Designing a minibinder against diatom ribosomal protein uL24c

The surface that this binder covers is a stretch of strands and neighboring loops, where phenylalanines and an isoleucine lie among polar side chains and exposed backbone groups. It belongs to large ribosomal subunit protein uL24c from Bacillariophyta. The starting design is an 81-residue minibinder that meets it with helices 2, 3 and 4.

Target sequence: MPQKQKVNVKIGDSVTVISGFHKNETGEVLKINRKNGKIIVKGINFKFKHVKPTTENEIGEIKQFEAPLHHSNVKLNLKKVL

Starting binder sequence: MSKRELLREIKAYYNRRKRKMSLNNPQLRMRMRNIERRIRLYERGEEELSDDSLNELIGAVAAAMGDLEIGRRFMRKLESQ

Computed backbone of the complex, before any changes:
Amino acid sequence: MPQKQKVNVKIGDSVTVISGFHKNETGEVLKINRKNGKIIVKGINFKFKHVKPTTENEIGEIKQFEAPLHHSNVKLNLKKVL
Amino acid sequence: MSKRELLREIKAYYNRRKRKMSLNNPQLRMRMRNIERRIRLYERGEEELSDDSLNELIGAVAAAMGDLEIGRRFMRKLESQ
Repeated sequence: MPQKQKVNVKIGDSVTVISGFHKNETGEVLKINRKNGKIIVKGINFKFKHVKPTTENEIGEIKQFEAPLHHSNVKLNLKKVL
Repeated sequence: MSKRELLREIKAYYNRRKRKMSLNNPQLRMRMRNIERRIRLYERGEEELSDDSLNELIGAVAAAMGDLEIGRRFMRKLESQ
């Protein structure tokens, strides 16, 4: 099996994107893939993909989805207890 | 239609919608800043007009404006290359 990546965030954490197209955007971590280090952040990195035709939908559909980000491109938003 | 022509259409749509928006939401302002930065990079030739990069831009514009159907329209045009 490929070596797992060390991921410094967990599901439910608030993160800020620190690089790339979505720099400085924030959101909640929804899903983590520790095998490849990719995460899904709520409301960030929406893309479209073509869904193959089915018997009921001969043309197919273009669906929006939240695409994965690599965890190295985000930082954890910490709240300090004072 | 070419990727450059598609970019012009995306920019025209974005600018039309921007004029009608209230910008009192900091998250929305950040999304719009990122969109505008990417468009400038395309115009300067500093970002490649690729399927992946345009998908990223189309997704961001549709999400920022809350207009799923415009995202589908732009994606159909991209796929018809």

The structures and binding effects described here, however believable, are computed rather than measured. Each candidate is built from and compared with the template, meaning the best design so far. Mutations are always in the binder, and target residues are marked as such.

What follows from L to P at position 68 and E to M at position 79, both in helix 4? L68 rests on target F48 and Q64, while E79 hydrogen-bonds to target H50.

Prediction: The pair is computed to be favorable and becomes the template. P68 only grazes its old partners, but M79 lies against target H50 and I62. Binder R72 trades a backbone hydrogen bond with target I62 for contact with target F48. Added nonpolar packing may outweigh the losses, though neither mutation is isolated.

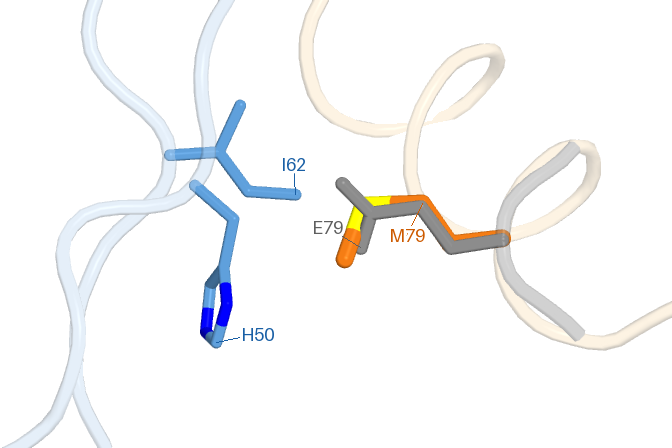
E to M at position 79, with the old side chain gray, the new one orange, and target H50 and I62 blue. Here and below, any dashes link polar atoms that lie close in one sampled model; the discussion ignores those that don't recur across predictions.

How does a candidate with Q to R at position 27 and E to Q at position 56 fare? Q27 in helix 2 hydrogen-bonds to the backbone and side chain of target T26, and E56 in helix 3 leans on target F21.

Prediction: These mutations are expected to enhance affinity, and both carry forward. R27 keeps only the backbone bond, Q56 stays on target F21, and binder N55 gains contact with target K47. Removing a charge beside an aromatic ring may make burial easier.

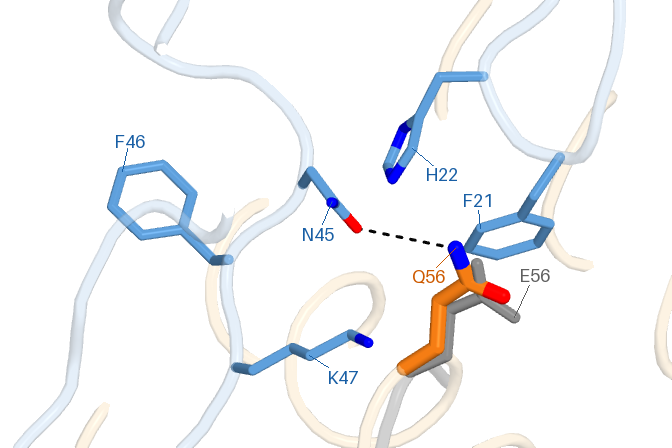
E to Q at position 56, near target F21, N45 and K47.

What about R to A at position 38 with R to K at position 72? R38 in helix 2 contacts target F21, and R72 in helix 4 spans target F48 and I62.

Prediction: Computed binding is essentially unchanged, so the template stays. Both replacements keep those contacts, although binder N55 loses its packing with target K47. Neither guanidinium group appears essential.

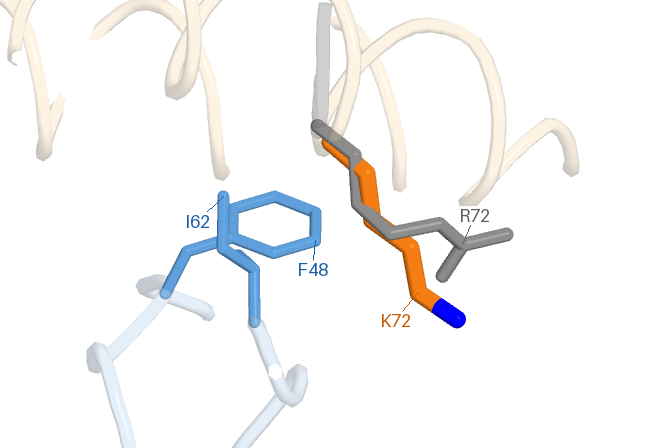
R to K at position 72, beside target F48 and I62.

I35 in helix 2 brushes target F21, and D52 in helix 3 forms a salt bridge with target K47. What comes of I to V at position 35 and D to W at position 52?

Prediction: The candidate is inferior by the score and is set aside. V35 still brushes target F21, but W52 hardly reaches target K47, and binder N55 no longer rests on that lysine. The lost charge pair is the likeliest cause.

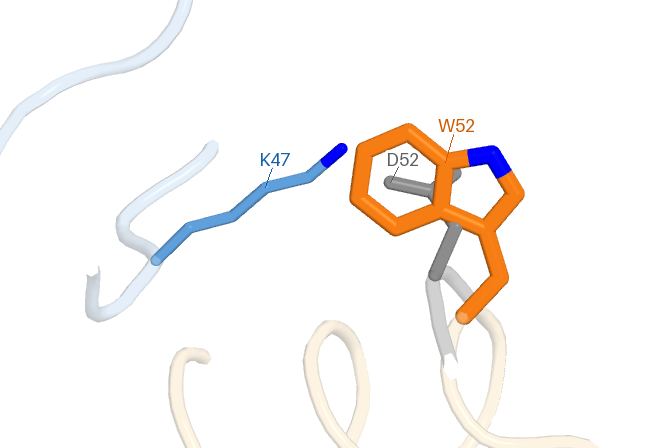
D to W at position 52, beside target K47.

What is the effect of N to T at position 55 and K to R at position 77? N55 in helix 3 lies against target K47 and hydrogen-bonds to the backbone of target F48. K77 in helix 4 has no lasting target contact.

Prediction: The pair is predicted to diminish binding sharply, and the binder cannot be placed reliably. Threonine, branched and shorter in reach, probably cannot reproduce asparagine's bond to the strand.

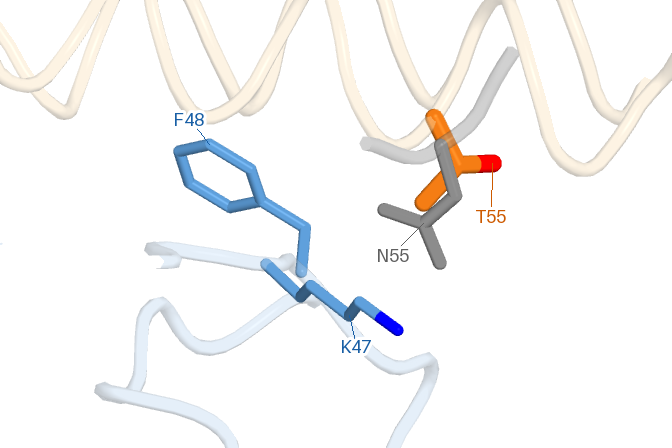
N to T at position 55, with target K47 and F48.

N34 in helix 2 hydrogen-bonds to target E25 and the backbone of target F21 and K23, while nestling against target F21 and H22. G71 in helix 4 skims target F48. How do N to E at position 34 and G to V at position 71 perform?

Prediction: They are computed to be strongly unfavorable, leaving no trustworthy bound arrangement. Glutamate lacks the amide's hydrogen-bond donor and would bring negative charge near target E25. Valine may also crowd target F48.

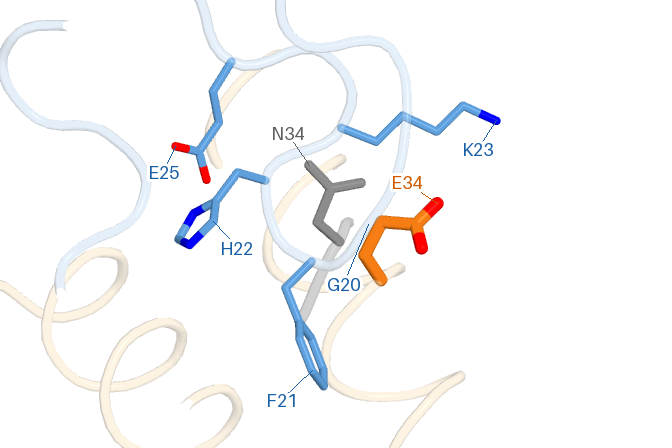
N to E at position 34, among target F21, H22, K23 and E25.

What if the mutations are N to W at position 34 and R to L at position 72? They replace the amide bonded to target F21, K23 and E25, and the arginine lying across target F48 and I62.

Prediction: This candidate is far inferior by the score, and its placement is uncertain. Tryptophan is plausibly too bulky for the asparagine's polar niche, though leucine may contribute.

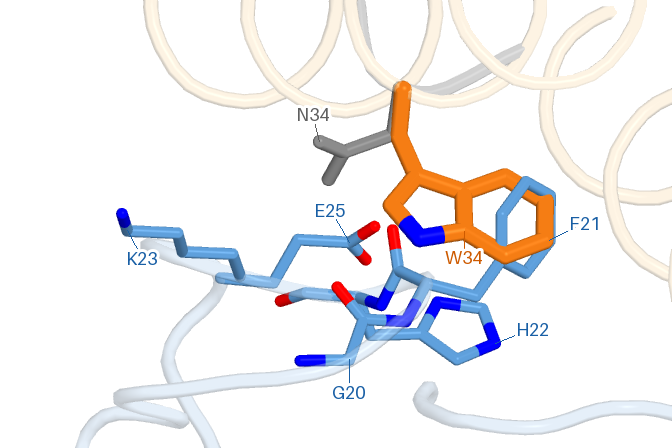
N to W at position 34, overlaid on the template's pose near target F21, K23 and E25.

With those same template contacts in play, what results from N to H at position 34 and R to Q at position 72?

Prediction: The pair is expected to reduce affinity greatly, and no dependable complex emerges. Histidine can form hydrogen bonds, but perhaps not with asparagine's geometry. The replacements together suggest a need for N34, although each comes with a second mutation.

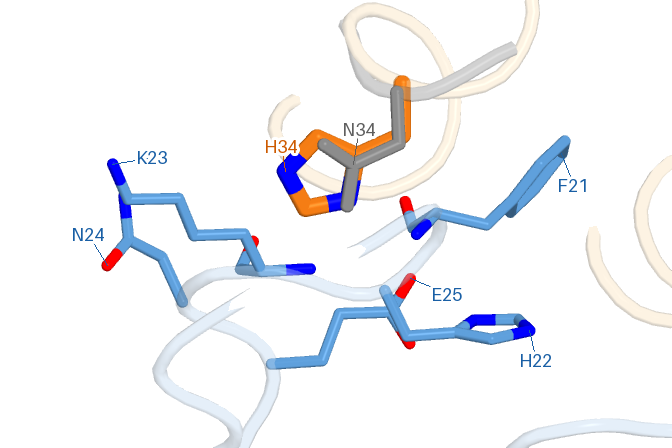
N to H at position 34, facing target F21 through E25.

R38 sits against target F21, which L57 in helix 3 touches lightly. What happens with R to M at position 38 and L to A at position 57?

Prediction: The mutations are computed to be unfavorable. M38 stays on target F21 and binder L41 joins it, but A57 has no stable contact. Binder A60 leaves target F21, and binder M30 leaves target E25. Since alanine is tolerated at 38, shrinking L57 may be what unsettles the helices.

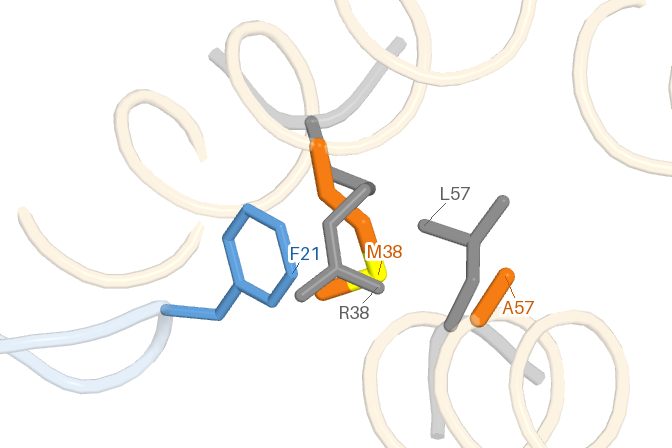
R to M at position 38 and L to A at position 57, around target F21.

How do M to K at position 30 and R to M at position 72 compare with the template? M30 in helix 2 covers target N24 and E25, and R72 covers target F48 and I62.

Prediction: They are predicted to diminish binding. K30 only skims its partners, and M72 keeps target F48 but loses I62. The bond from binder R27 to target T26 also goes, as does the packing of binder N55 with target K47. Looser contact at either mutated site could be responsible.

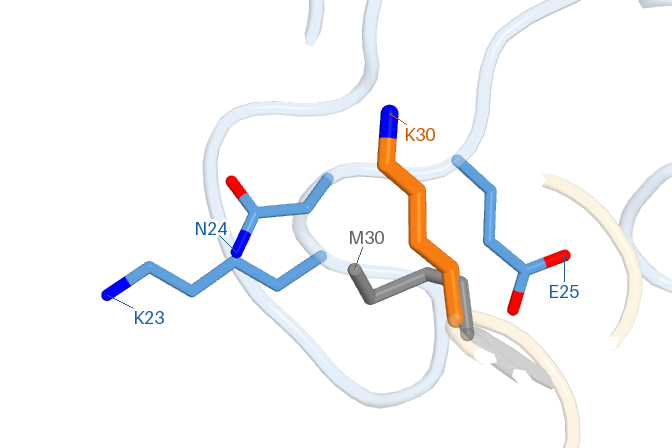
M to K at position 30, beside target K23, N24 and E25.

What does M to R at position 30 do alongside G to L at position 59? M30 contacts target N24 and E25, while G59 in helix 3 lightly meets target F46, K47, F48 and Q64.

Prediction: The candidate is far inferior by the score, with no reliable docking arrangement. Glycine probably lets the helix approach the strand closely, leaving no room for leucine, but this pair alone cannot separate the mutations.

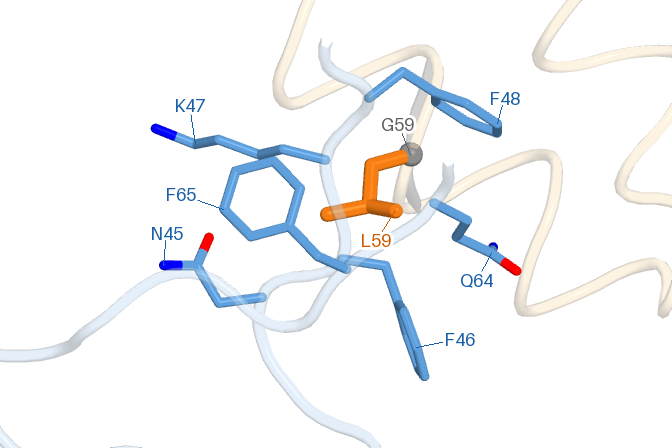
G to L at position 59, overlaid on the template's pose near target F46, K47, F48 and Q64.

K3 in helix 1 makes no persistent target contact, and A63 in helix 3 abuts target F46. What follows from K to R at position 3 and A to P at position 63?

Prediction: The pair is expected to reduce affinity. R3 remains unengaged, P63 still meets target F46, and binder R31 gains contact with target E25. These contacts do not explain the decline, but proline may strain the helix.

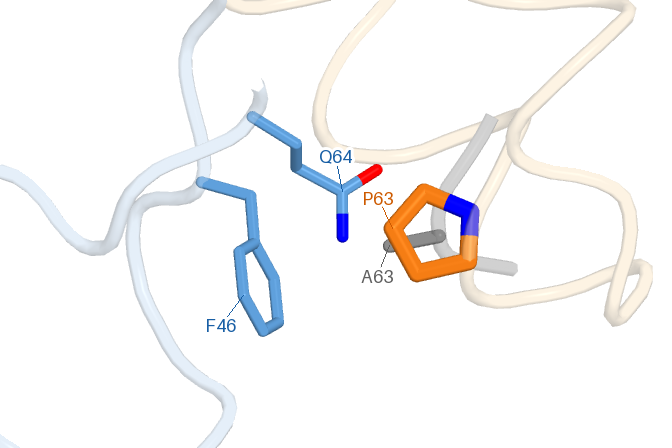
A to P at position 63, with target F46 and Q64.

How does I to K at position 35 combine with R to L at position 72? I35 grazes target F21, and R72 lies over target F48 and I62.

Prediction: The combination is computed to be highly unfavorable, and its binding mode is unresolved. Lysine may put charge in a nonpolar spot, but L72 also appears in an earlier steep decline, so either could be at fault.

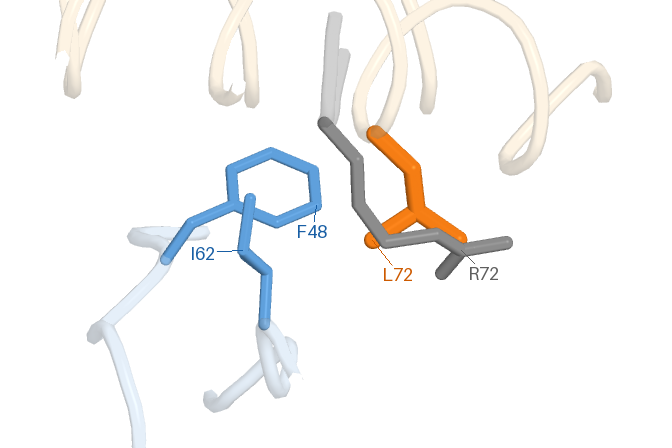
R to L at position 72, beside target F48 and I62.

What about I to W at position 35 and Q to M at position 56? Both old residues meet target F21, I35 marginally and Q56 more fully.

Prediction: These mutations are predicted to diminish binding severely, with no convincing placement on the target. Tryptophan may overfill the space near target F21, while methionine gives up a polar amide.

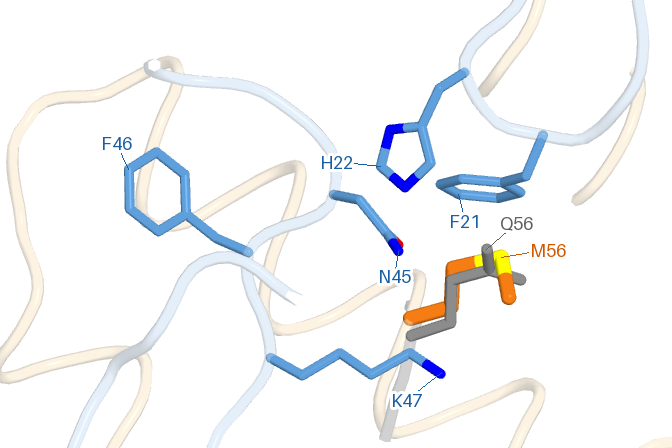
Q to M at position 56, near target F21, N45 and K47.

M30 rests on target N24 and E25, and K77 has no regular target partner. What results from M to R at position 30 with K to L at position 77?

Prediction: The candidate is about level by the score, and the template is retained. R30 lies against target N24 and hydrogen-bonds to its backbone, perhaps offsetting the lost packing with target E25. L77 stays unengaged. This tolerance points to L59 and T55 as the likelier culprits in their earlier pairs.

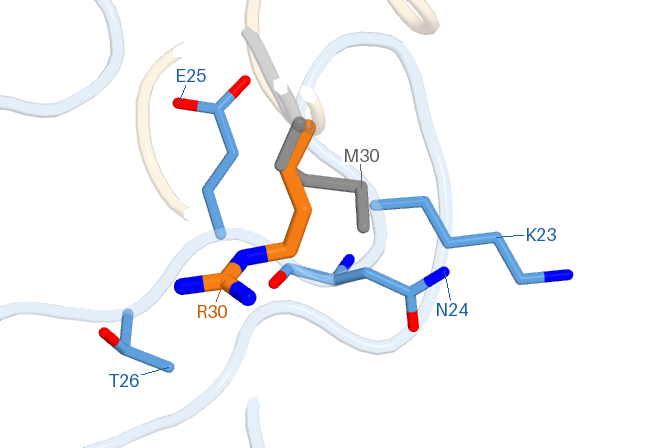
M to R at position 30, alongside target K23 through T26.

What comes of M to F at position 75 and M to S at position 79? In helix 4, M75 contacts target F48 and I62, and M79 contacts target H50 and I62.

Prediction: The pair is predicted to boost binding and becomes the template. F75 spreads across target F48, K49, H50 and I62, while S79 both touches and hydrogen-bonds to target H50. The ring plausibly fills this patch better, with serine making room, though the credit cannot be divided.

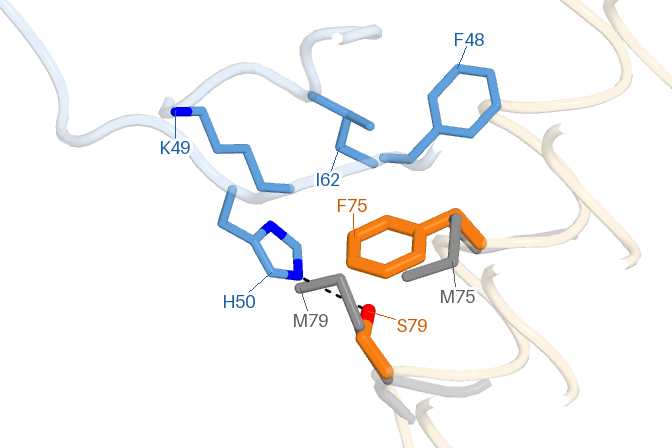
M to F at position 75 and M to S at position 79, with target F48, K49, H50 and I62.

Q56 now meets target F21 and K47 and hydrogen-bonds to target N45, while F75 covers target F48, K49, H50 and I62. How do Q to M at position 56 and F to L at position 75 fare?

Prediction: They are expected to reduce affinity steeply, and the bound geometry is uncertain. Methionine cannot replace the amide's bond, and leucine offers less surface than phenylalanine. M56 recurs in a large decline, making it a suspect without isolating it.

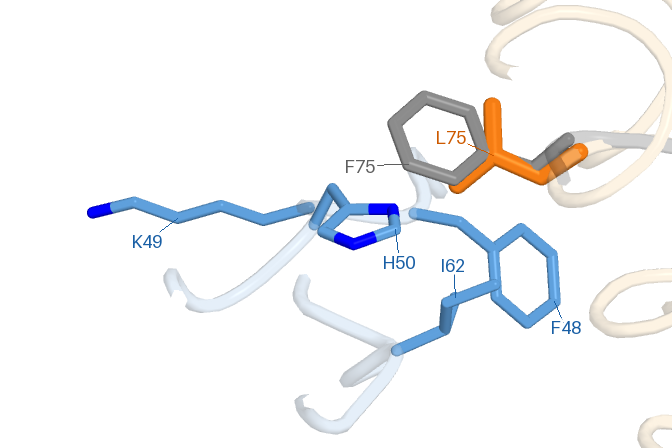
F to L at position 75, facing target F48, K49, H50 and I62.

What is the effect of N to E at position 55 with G to I at position 59? N55 contacts target K47 and bonds to the backbone of target F48, while G59 skims target F46, K47 and F48.

Prediction: The pair is computed to be very unfavorable and yields no credible complex, so the template stands. Glutamate may forfeit the backbone bond, and isoleucine, like leucine, probably holds helix 3 off the strand.

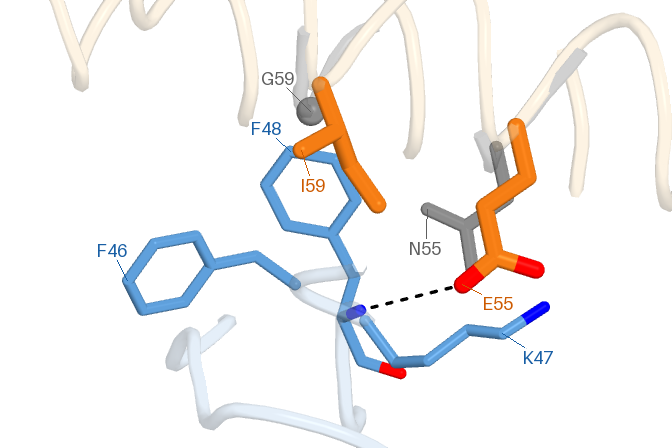
G to I at position 59 and N to E at position 55, with target F46, K47 and F48.

The best design is the template carrying Q to R at position 27, E to Q at position 56, L to P at position 68, M to F at position 75 and, by way of methionine, E to S at position 79. It is far superior to the start by the score, and its interface is modelled with confidence.

Final binder sequence: MSKRELLREIKAYYNRRKRKMSLNNPRLRMRMRNIERRIRLYERGEEELSDDSLNQLIGAVAAAMGDPEIGRRFFRKLSSQ

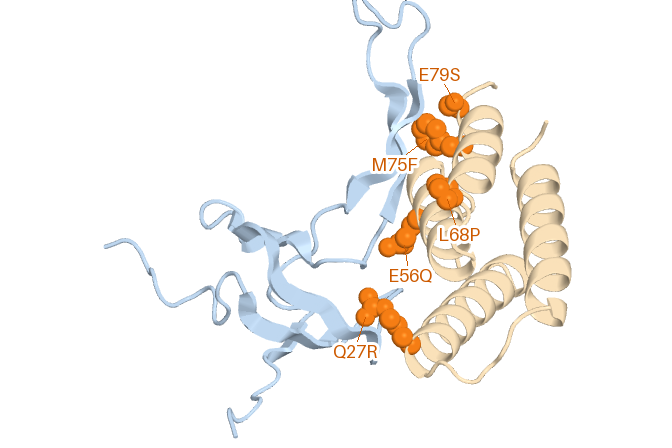
The final complex, with the target pale blue, the binder pale orange, and side chains that differ from the start as orange spheres.

The predictions favor a binder that surrounds the target's aromatic residues while hydrogen-bonding to nearby backbone, though paired mutations make each positional preference an inference. On helix 2, they favor asparagine at 34 for target F21, K23 and E25, supported by binder R31 and R37, which bond to loop backbone. Position 30 accepts methionine or arginine, and 38 accepts arginine or alanine.

On helix 3, they favor aspartate at 52 for target K47, amides at 55 and 56, and glycine at 59, with binder I58, A60, A62 and A63 against the target's phenylalanines. On helix 4, they favor arginine or lysine at 72, an aromatic ring at 75 over target F48 and I62, and a small hydrogen-bonding residue at 79 for target H50. They argue against replacing the amides at 34, 55 and 56, adding bulk at 59, placing proline at 63, breaking the salt bridge at 52, or disturbing binder I35 and L57.